The target was an MmcQ-like protein from Alphaproteobacteria, and the binder was a nanobody, a single-domain antibody that reaches its target mainly through three loops, CDR1 to CDR3. Every complex described here was modelled, and every verdict on binding is a prediction drawn from the quality of that modelled interface; nothing was measured.

Target sequence: MPEAKEDYPFGPDVQVFKIKDKLFAILTKRQGTHRINLKCHPEEALILREIFKDVIPGYHMNKMHWNTVILNNSIPDEEIKRMIDRSYCLVVKKLKKKIREVLEIKHGHKKVFNSFSSPWV

Starting binder sequence: QVQLVESGGGSVQAGGSLRLSCAASGSVSSIIAYGWFRQAPGKEREGVAALIPRLGSAYYANSVKGRFTVSLDNAKNTVYLQMNSLKPEDTALYYCAAAAGKASNIYGPESYAYWGQGTQVTVSA

Structure prediction before any mutation:
Amino acid sequence: MPEAKEDYPFGPDVQVFKIKDKLFAILTKRQGTHRINLKCHPEEALILREIFKDVIPGYHMNKMHWNTVILNNSIPDEEIKRMIDRSYCLVVKKLKKKIREVLEIKHGHKKVFNSFSSPWV
Amino acid sequence: QVQLVESGGGSVQAGGSLRLSCAASGSVSSIIAYGWFRQAPGKEREGVAALIPRLGSAYYANSVKGRFTVSLDNAKNTVYLQMNSLKPEDTALYYCAAAAGKASNIYGPESYAYWGQGTQVTVSA
């Protein structure tokens, strides 16, 4: 992810991912199981929860806009990547236009806006 | 309550193409995922591809990625598996499957309640 930054503000078991200081992912480890909190379009969030047993409402996050994904190999890696890409794009979409344009110049439109054409971004 | 009927199997030389079809009937609005599976003699049934209609997303086993494409015609309730660049290793009985409940593993046959009869694909060297 272009200019994504990671941080450990709550110790080694909680990893936070940001773009331009805006949160788009939280990776946690609990009792040997990894979970990732991701921003999601509200309609897609409901659909994902209906389809996958390991997608649940965002833990300690706005449940309308965030999902918690339990990472125990039940969900295809391609779908996990798409969820991460969409979360990143949802956050980038809300950045100021100037900041989005700078990201595009530095990294290319396709890398930054890969999922922008999705109905879920 | 869901019936699945596969067609389009056959014999082809390596490097060739085939298109499998799976016509779904019955309570098709209850289907959350379609899967294509295959089983070669003496081997376990393995997931090949899956499609989730409500998300418009498709998933593929590593062995077929880039060569196979799954798609859905909503008007006909028919799922297709386009198989290109076929190899002798692709020889198997191919099954269409449908899931109506939450998937514990979209690649696993245990997530799928409905199954077709299978259609044979044979790829000669």
């Amino acid at each position: 992810m272009p200019e994504a930054k990671e941080d450990y503000p709550f110790g080694p078991d909680v990893q936070v991912f940001k773009i331009k200081d805006k949160l788009f992912a939280i990776l946690t480890k609990r009792q040997g199981t990894h979970r990732i909190n991701l921003k999601c379009h509200p309609e897609e969030a409901l659909i994902l929860r209906e389809i996958f047993k390991d997608v649940i409402p965002g833990y300690h996050m706005n449940k309308m806009h965030w999902n918690t994904v339990i990472l125990n190999n039940s969900i295809p890696d391609e779908e996990i990547k798409r969820m991460i890409d969409r979360s990143y794009c949802l956050v980038v979409k809300k950045l100021k236009k100037k900041i989005r344009e700078v990201l595009e110049i530095k990294h290319g439109h396709k890398k930054v806006f890969n999922s922008f054409s999705s109905p879920w971004v | 309550q869901v019936q699945l009927v596969e067609s389009g199997g056959g014999s082809v030389q390596a490097g060739g193409s085939l298109r499998l079809s799976c016509a779904a009937s019955g309570s098709v609005s209850s289907i959350i995922a379609y899967g294509w599976f295959r089983q070669a003699p003496g081997k376990e049934r393995e997931g090949v591809a899956a499609l989730i209609p409500r998300l418009g997303s498709a998933y593929y086993a590593n062995s077929v990625k880039g060569r196979f494409t799954v798609s859905l015609d909503n008007a006909k309730n028919t799922v297709y598996l386009q198989m290109n660049s076929l190899k002798p290793e692709d020889t198997a009985l191919y099954y269409c499957a449908a899931a109506a409940g939450k998937a514990s593993n979209i690649y696993g046959p245990e997530s799928y309640a409905y199954w077709g009869q299978g259609t044979q694909v044979t790829v000669s060297a």

Residues are numbered sequentially along each chain, not by an antibody scheme.

The starting design sat against two helical stretches of the target and the loops beside them. Its CDR1 and CDR2 put a greasy cluster, Ile32, Ile52 and Leu55, against the target's Ile47, Leu48, Ile51 and Phe52. Around it lay charged pairs: binder Arg54 with target Glu50, and binder Lys65 with target Glu78. Binder Tyr59 covered target Pro76 and hydrogen-bonded to target Glu79. From CDR3, Lys102 lay along target Glu50 and Ile51, Ala103 paired backbone to backbone with target Ile51, and Ile106 and Tyr107 met target Pro76. This design was the first parent, the name used below for the running best.

## Round 1: p.Ile52Leu and p.Ser104Ile

The first round made p.Ile52Leu in CDR2 and p.Ser104Ile in CDR3. Predicted binding was essentially unchanged, and the parent stayed. Leu52 kept the contacts Ile52 had made with target Ile51 and Phe52, as might be expected when one greasy side chain replaces another of equal size. Ser104 had only grazed target Lys53 and Ser74; Ile104 gained a backbone hydrogen bond to target Ile51. Elsewhere, Lys102 lost its hydrogen bond to the backbone of target Arg49, so the small gains and losses may have offset each other.

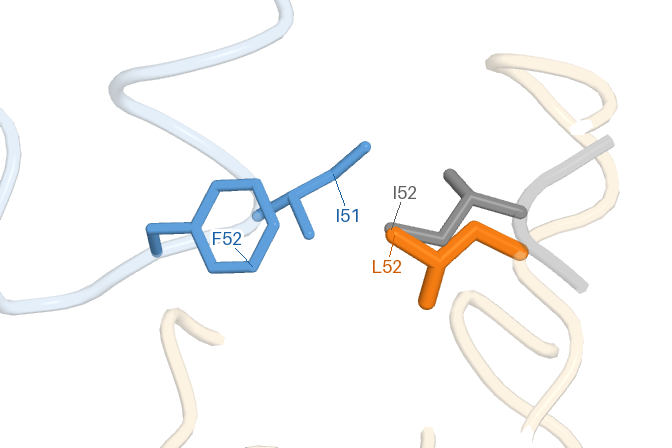
Edit p.Ile52Leu beside target residues Ile51 and Phe52, with the old side chain in gray, the new one in orange and the target in blue. Only one of the repeated predictions is pictured each time, with dashes for its possible hydrogen bonds; some don't hold up in repeat predictions, and the text doesn't count them.

## Round 2: p.Ile32Val, p.Leu55Val and p.Ile106Lys

This round combined p.Ile32Val in CDR1, p.Leu55Val in CDR2 and p.Ile106Lys in CDR3. The variant was much less likely to bind, by the model, and was set aside. In the parent, Ile32 touched target Ile51, Leu55 filled a patch formed by target Ile47, Leu48 and Ile51, and Ile106 lay on target Pro76. The new side chains could not be placed reliably, so their contacts are unknown. All three edits trimmed or charged a greasy contact, which probably weakened the hydrophobic core, but the round cannot say which mattered most.

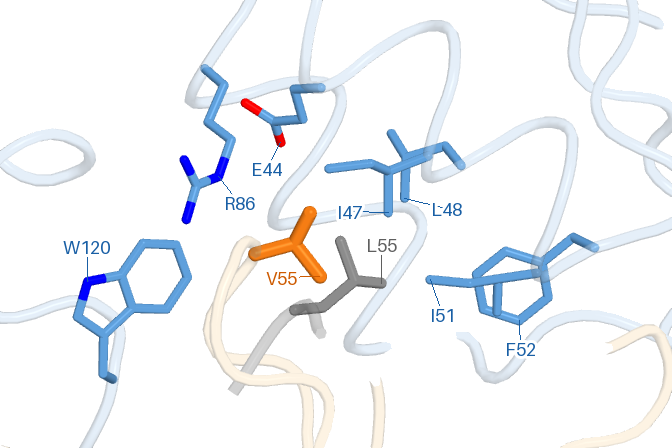
Edit p.Leu55Val near target residues Ile47, Leu48, Ile51 and Trp120.

## Round 3: p.Tyr59Lys and p.Asn105Trp

Here p.Tyr59Lys in CDR2 was paired with p.Asn105Trp in CDR3. The pair was computed to be unfavorable, and the parent was kept. Tyr59 had rested on target Pro76 and Glu79 and hydrogen-bonded to Glu79, whereas Asn105 had only brushed target Ser74. Neither replacement had a trustworthy modelled position. Lysine lacks the flat aromatic ring that tyrosine offered to proline, a possible cause, though the bulky Trp105 could equally be to blame.

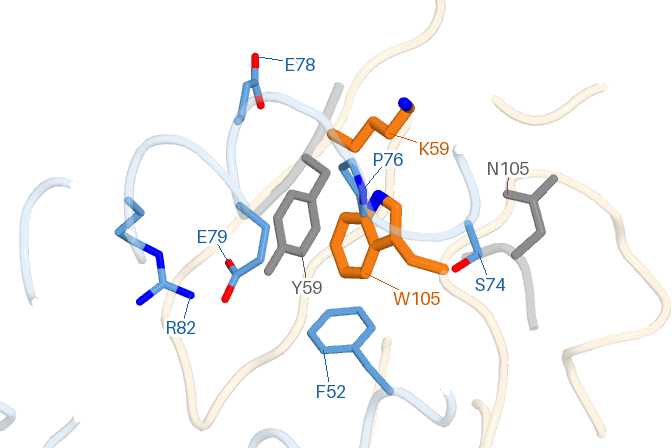
Edits p.Tyr59Lys and p.Asn105Trp near target residues Ser74, Pro76 and Glu79.

## Round 4: p.Tyr59Asp

The same CDR2 position was then edited alone, as p.Tyr59Asp. Predicted binding was unchanged to within the model's resolution, and the parent stood. Asp59 still touched target Pro76 and Glu79, but the hydrogen bond to Glu79 gave way to two like charges side by side. Against that, Asp59 formed a salt bridge with target Arg82. The new attraction plausibly paid for the repulsion and the lost ring.

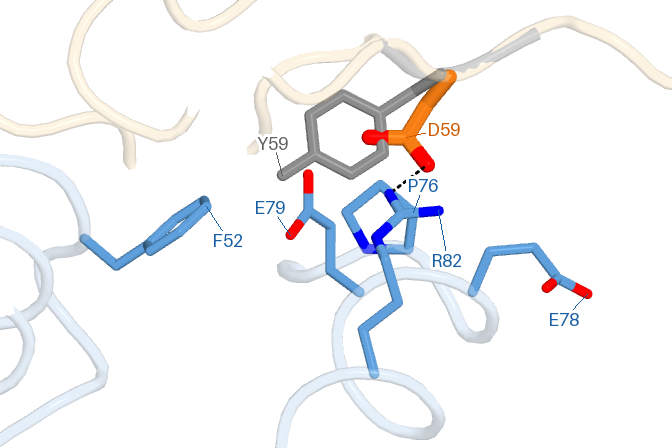
Edit p.Tyr59Asp near target residues Pro76, Glu79 and Arg82.

## Round 5: p.Leu55Asn and p.Lys102Tyr

The next variant carried p.Leu55Asn in CDR2 and p.Lys102Tyr in CDR3. It was predicted to bind more weakly than the parent, which was retained. Leu55 had been buried against target Ile47, Leu48 and Ile51, a poor setting for a polar asparagine. Lys102 had hydrogen-bonded to the backbone of target Arg49 and lain against Glu50 and Ile51. With no dependable pose for either new residue, the loss cannot be divided between them.

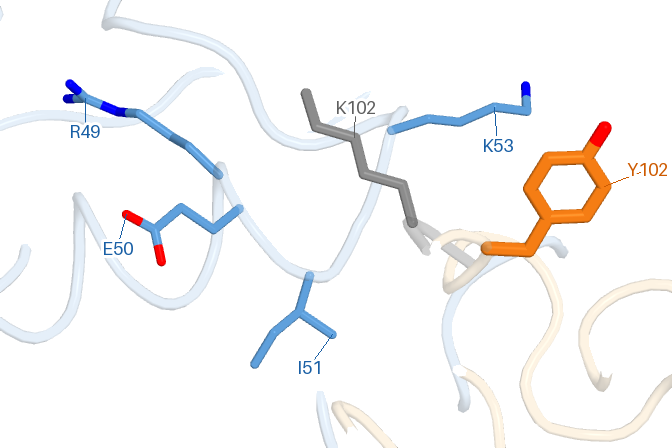
Edit p.Lys102Tyr, laid onto the earlier design's pose, near target residues Arg49, Glu50, Ile51 and Lys53.

## Round 6: p.Ala103Trp

A single CDR3 edit followed, p.Ala103Trp. The model saw no real difference in binding, so the parent did not change. Position 103 kept its backbone pairing with target Ile51 and added another with target Lys53, while the large new ring reached target Phe52. These extra contacts brought no predicted benefit, and the contacts themselves do not explain why.

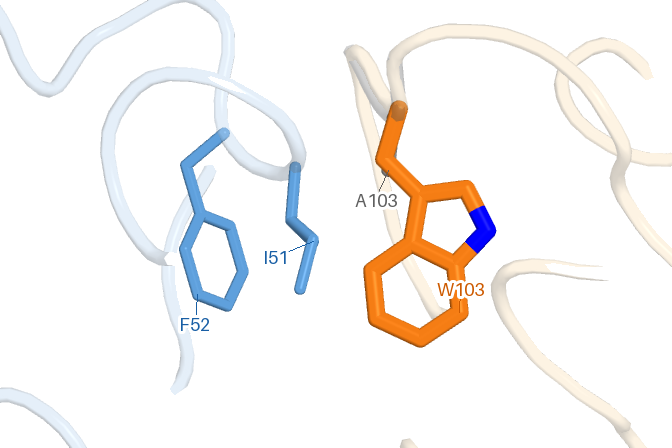
Edit p.Ala103Trp near target residues Ile51 and Phe52.

## Round 7: p.Arg54Lys and p.Ser104Asp

This round joined p.Arg54Lys in CDR2 to p.Ser104Asp in CDR3. Predicted binding held level, and the parent was kept. Lys54 reproduced what Arg54 had done: it lay on target Ile47 and formed a salt bridge with target Glu50. Ser104 had made little contact; Asp104 formed a salt bridge with target Lys53. Keeping the positive charge at 54 probably explains why that swap was tolerated.

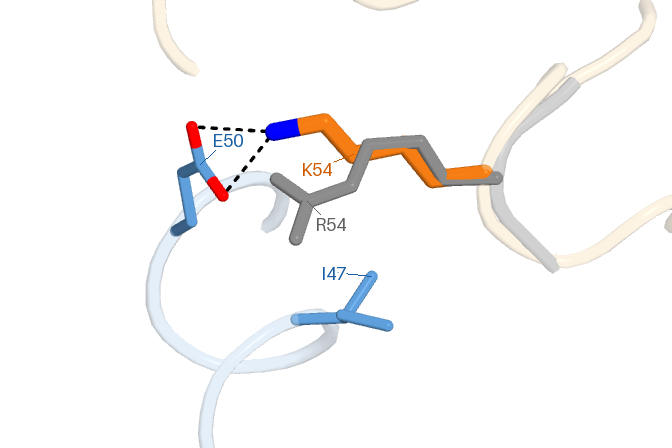
Edit p.Arg54Lys near target residues Ile47 and Glu50.

## Round 8: p.Arg54His

Position 54 was edited again, this time alone, as p.Arg54His. The variant was less likely to bind, by the model, and the parent remained. Arg54 had paired with target Glu50 and covered target Ile47, but His54 had no confidently modelled contacts. Histidine is shorter and mostly uncharged at neutral pH, so it was probably a poorer partner for glutamate than arginine or lysine.

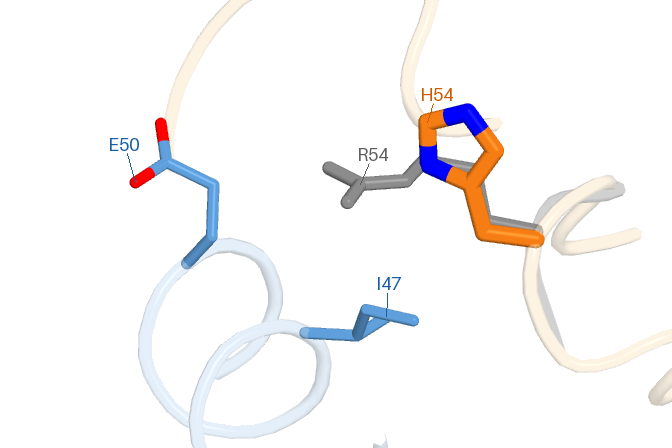
Edit p.Arg54His near target residues Ile47 and Glu50.

## Round 9: p.Ala103Val

Round 9 returned to CDR3 with p.Ala103Val. Predicted binding was improved, and this variant became the new parent. Val103 kept the backbone pairing with target Ile51 and gained one with target Lys53, while binder Ala58 lost its backbone hydrogen bond to target Arg82. The added pairing cannot be the whole story, because Trp103 had made it too without any predicted gain. The contacts leave valine's advantage unexplained.

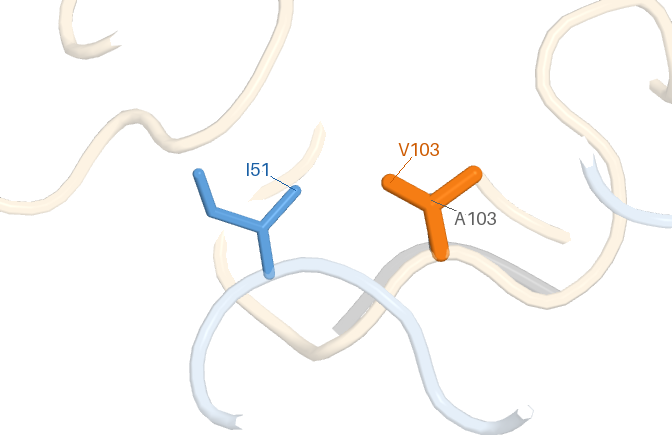
Edit p.Ala103Val near target residue Ile51.

## Round 10: p.Ser57Tyr and p.Ile106Val

Built on the Val103 parent, this round made p.Ser57Tyr in CDR2 and p.Ile106Val in CDR3. The double variant was predicted to bind more tightly and was carried forward as the parent. Ser57 had hardly met target Glu79 and Arg82. Tyr57 lay against both and hydrogen-bonded to target Glu44, Arg86 and Trp120. Val106 kept the old contact with target Pro76. Nearby, binder Leu55 also reached target Trp120, and Tyr59 reached target Phe52. Tyrosine's size and hydroxyl probably helped in this mixed polar and aromatic corner, though the two edits were not separated.

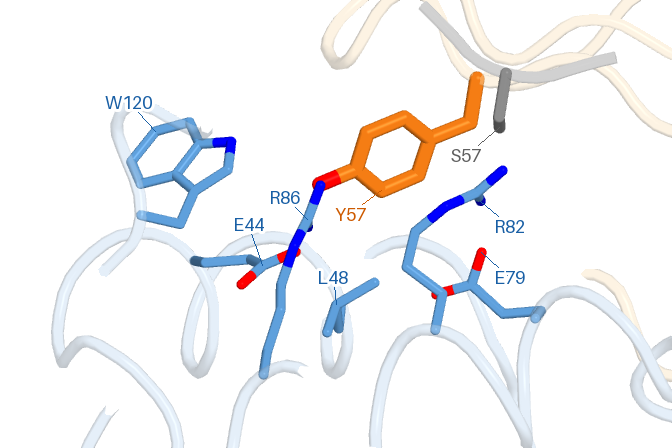
Edit p.Ser57Tyr near target residues Glu44, Glu79, Arg82, Arg86 and Trp120.

## Round 11: p.Gly108Ala

The new parent next received p.Gly108Ala in CDR3. Predicted binding was unchanged, and the edit was not carried forward. Neither Gly108 nor Ala108 made a lasting contact with the target. An added methyl group facing no partner would be expected to matter little.

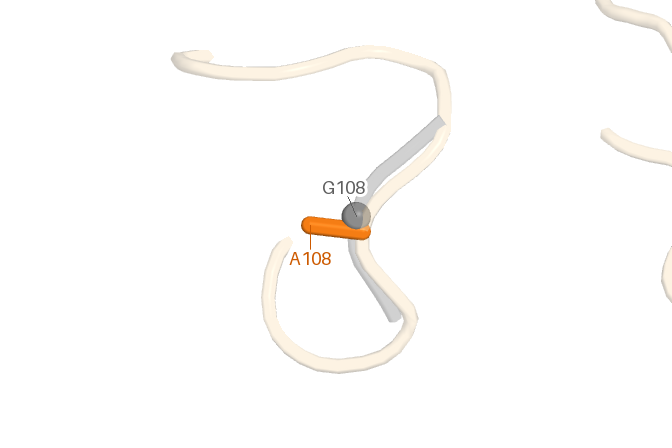
Edit p.Gly108Ala, with no target residue close enough to be drawn.

## Round 12: p.Ile52Val and p.Leu55Asp

Two neighboring CDR2 edits came next, p.Ile52Val and p.Leu55Asp. Together they were computed to be strongly unfavorable, and the parent was kept. Ile52 had covered target Ile51, while Leu55 had nestled among target Ile47, Leu48, Ile51 and Trp120. The replacements had no reliable pose. Putting a charged aspartate into that greasy patch was probably costly, but the share due to the smaller Val52 is unknown.

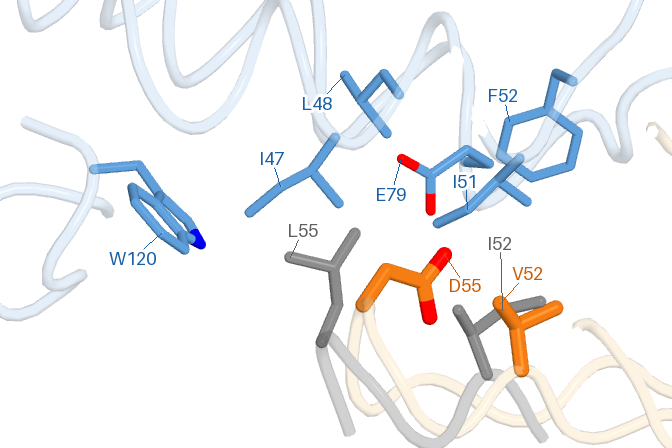
Edits p.Ile52Val and p.Leu55Asp near target residues Ile47, Leu48, Ile51 and Trp120.

## Round 13: p.Ile32Val, p.Tyr59Lys and p.Lys102Leu

One edit in each CDR made up this round: p.Ile32Val, p.Tyr59Lys and p.Lys102Leu. Predicted binding was greatly reduced, leaving the parent in place. Ile32 had met target Ile51; Tyr59 had covered target Phe52, Pro76 and Glu79 and hydrogen-bonded to Glu79; Lys102 had gripped the backbone of target Arg49 and spanned Glu50 to Lys53. None of the new contacts could be modelled with confidence. Leucine removed a positive charge beside target Glu50, one likely contributor among three inseparable edits.

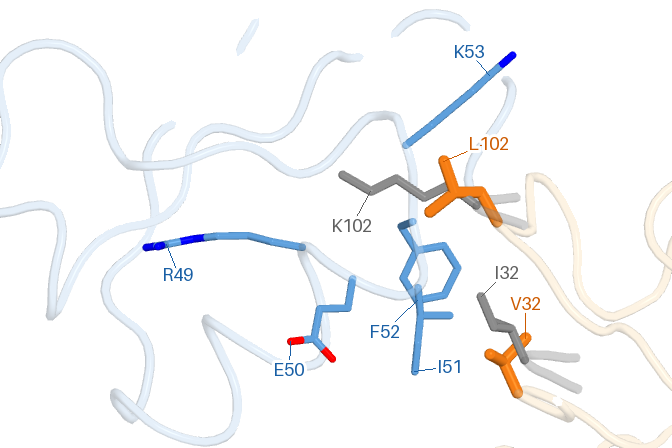
Edits p.Ile32Val and p.Lys102Leu near target residues Arg49, Glu50, Ile51, Phe52 and Lys53.

## Round 14: p.Lys102Arg

Position 102 was then tested by itself with p.Lys102Arg. The model rated the variant level with the parent, which stayed. Arg102 lost the hydrogen bond to the backbone of target Arg49 but still lay along target Glu50, Ile51, Phe52 and Lys53. Both side chains are long and positively charged, which probably made the exchange easy to absorb.

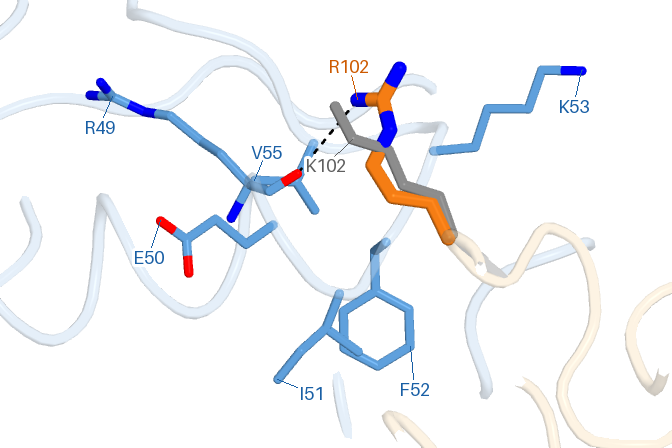
Edit p.Lys102Arg near target residues Arg49, Glu50, Ile51, Phe52 and Lys53.

## Round 15: p.Arg54Trp, p.Tyr57Phe and p.Tyr59Trp

Three CDR2 edits were made at once: p.Arg54Trp, p.Tyr57Phe and p.Tyr59Trp. The variant was far less likely to bind, by the model, and the parent was retained. Arg54 had held target Glu50, Tyr57 had hydrogen-bonded to target Glu44, Arg86 and Trp120, and Tyr59 had hydrogen-bonded to target Glu79. The model gave no firm placement for the new residues. The edits removed a positive charge and two tyrosine hydroxyls, a plausible but undivided cause.

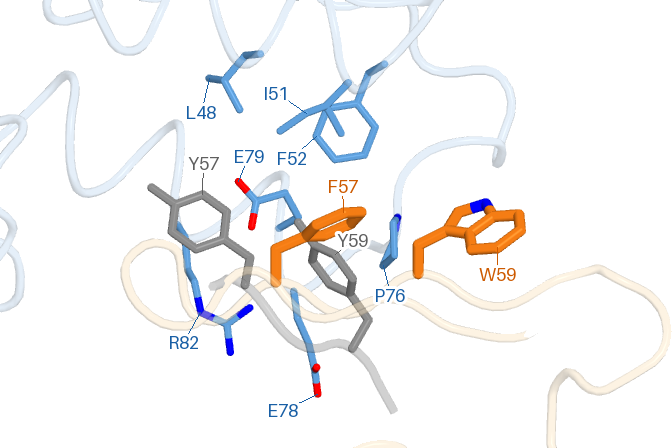
Edits p.Tyr57Phe and p.Tyr59Trp near target residues Phe52, Pro76, Glu79 and Arg82.

## Round 16: p.Ala33Val, p.Ala100Val and p.Ser104Arg

This round combined p.Ala33Val in CDR1 with p.Ala100Val and p.Ser104Arg in CDR3. Predicted binding was improved, and the triple variant became the parent. Val33 only skimmed target Ile51, and position 100 made no steady contact before or after. Arg104 kept the backbone hydrogen bond to target Ser74 that Ser104 had made, lay over target Lys53 and Asp54, and formed a salt bridge with Asp54. That attraction may have outweighed the repulsion from nearby Lys53. Some contacts were lost, including Leu55 with target Ile51 and Tyr107 with target Pro76, and the three edits were never tested apart.

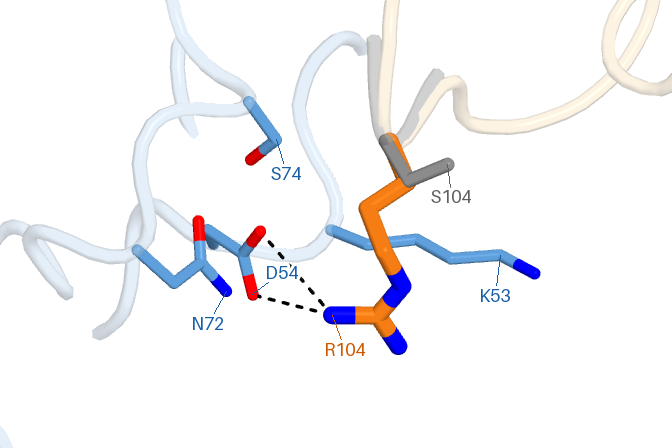
Edit p.Ser104Arg near target residues Lys53, Asp54 and Ser74.

## The overall best

The round 16 variant finished as the best design. It was predicted to bind far more tightly than the starting design, though its modelled interface earned only moderate confidence. It carried Val33, Tyr57, Val100, Val103, Arg104 and Val106.

Final binder sequence: QVQLVESGGGSVQAGGSLRLSCAASGSVSSIIVYGWFRQAPGKEREGVAALIPRLGYAYYANSVKGRFTVSLDNAKNTVYLQMNSLKPEDTALYYCAAAVGKVRNVYGPESYAYWGQGTQVTVSA

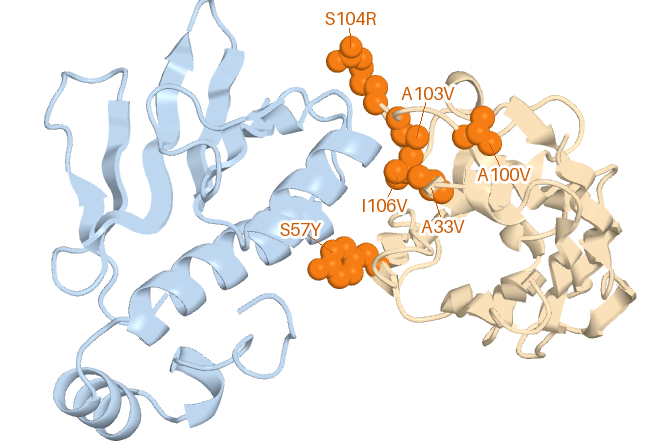
The whole final complex, with the target in pale blue, the binder in pale orange and the side chains that differ from the start as orange spheres.

## What this target wanted from a binder

The predictions favored a greasy center in CDR2. Leu55 faced target Ile47 and Trp120 in the final model, and every variant with valine, asparagine or aspartate there fared worse, always alongside other edits. Ile52 sat on target Ile51 and Phe52; leucine seemed acceptable, while valine appeared only in a poor combination.

Around that center, charge mattered. Position 54 favored a long positive side chain to meet target Glu50: lysine was tolerated, and histidine alone was worse. Position 102 likewise accepted lysine or arginine, while tyrosine and leucine appeared only in losing combinations. At 104, arginine could pair with target Asp54, but its benefit was not isolated.

Tyrosine suited 57, where it could reach target Glu44 and Arg86, and 59, where it covered target Phe52 and Pro76 and bonded to Glu79. Aspartate at 59 was also tolerated when tested alone; lysine and tryptophan there appeared only in weaker combinations. At 103, valine was predicted to be better than alanine, while tryptophan brought no gain. A small greasy residue at 106 was enough to cover target Pro76.

The things to avoid, as far as these predictions go, were polar or charged residues at 55, loss of positive charge at 54, and several simultaneous changes to residues already in contact.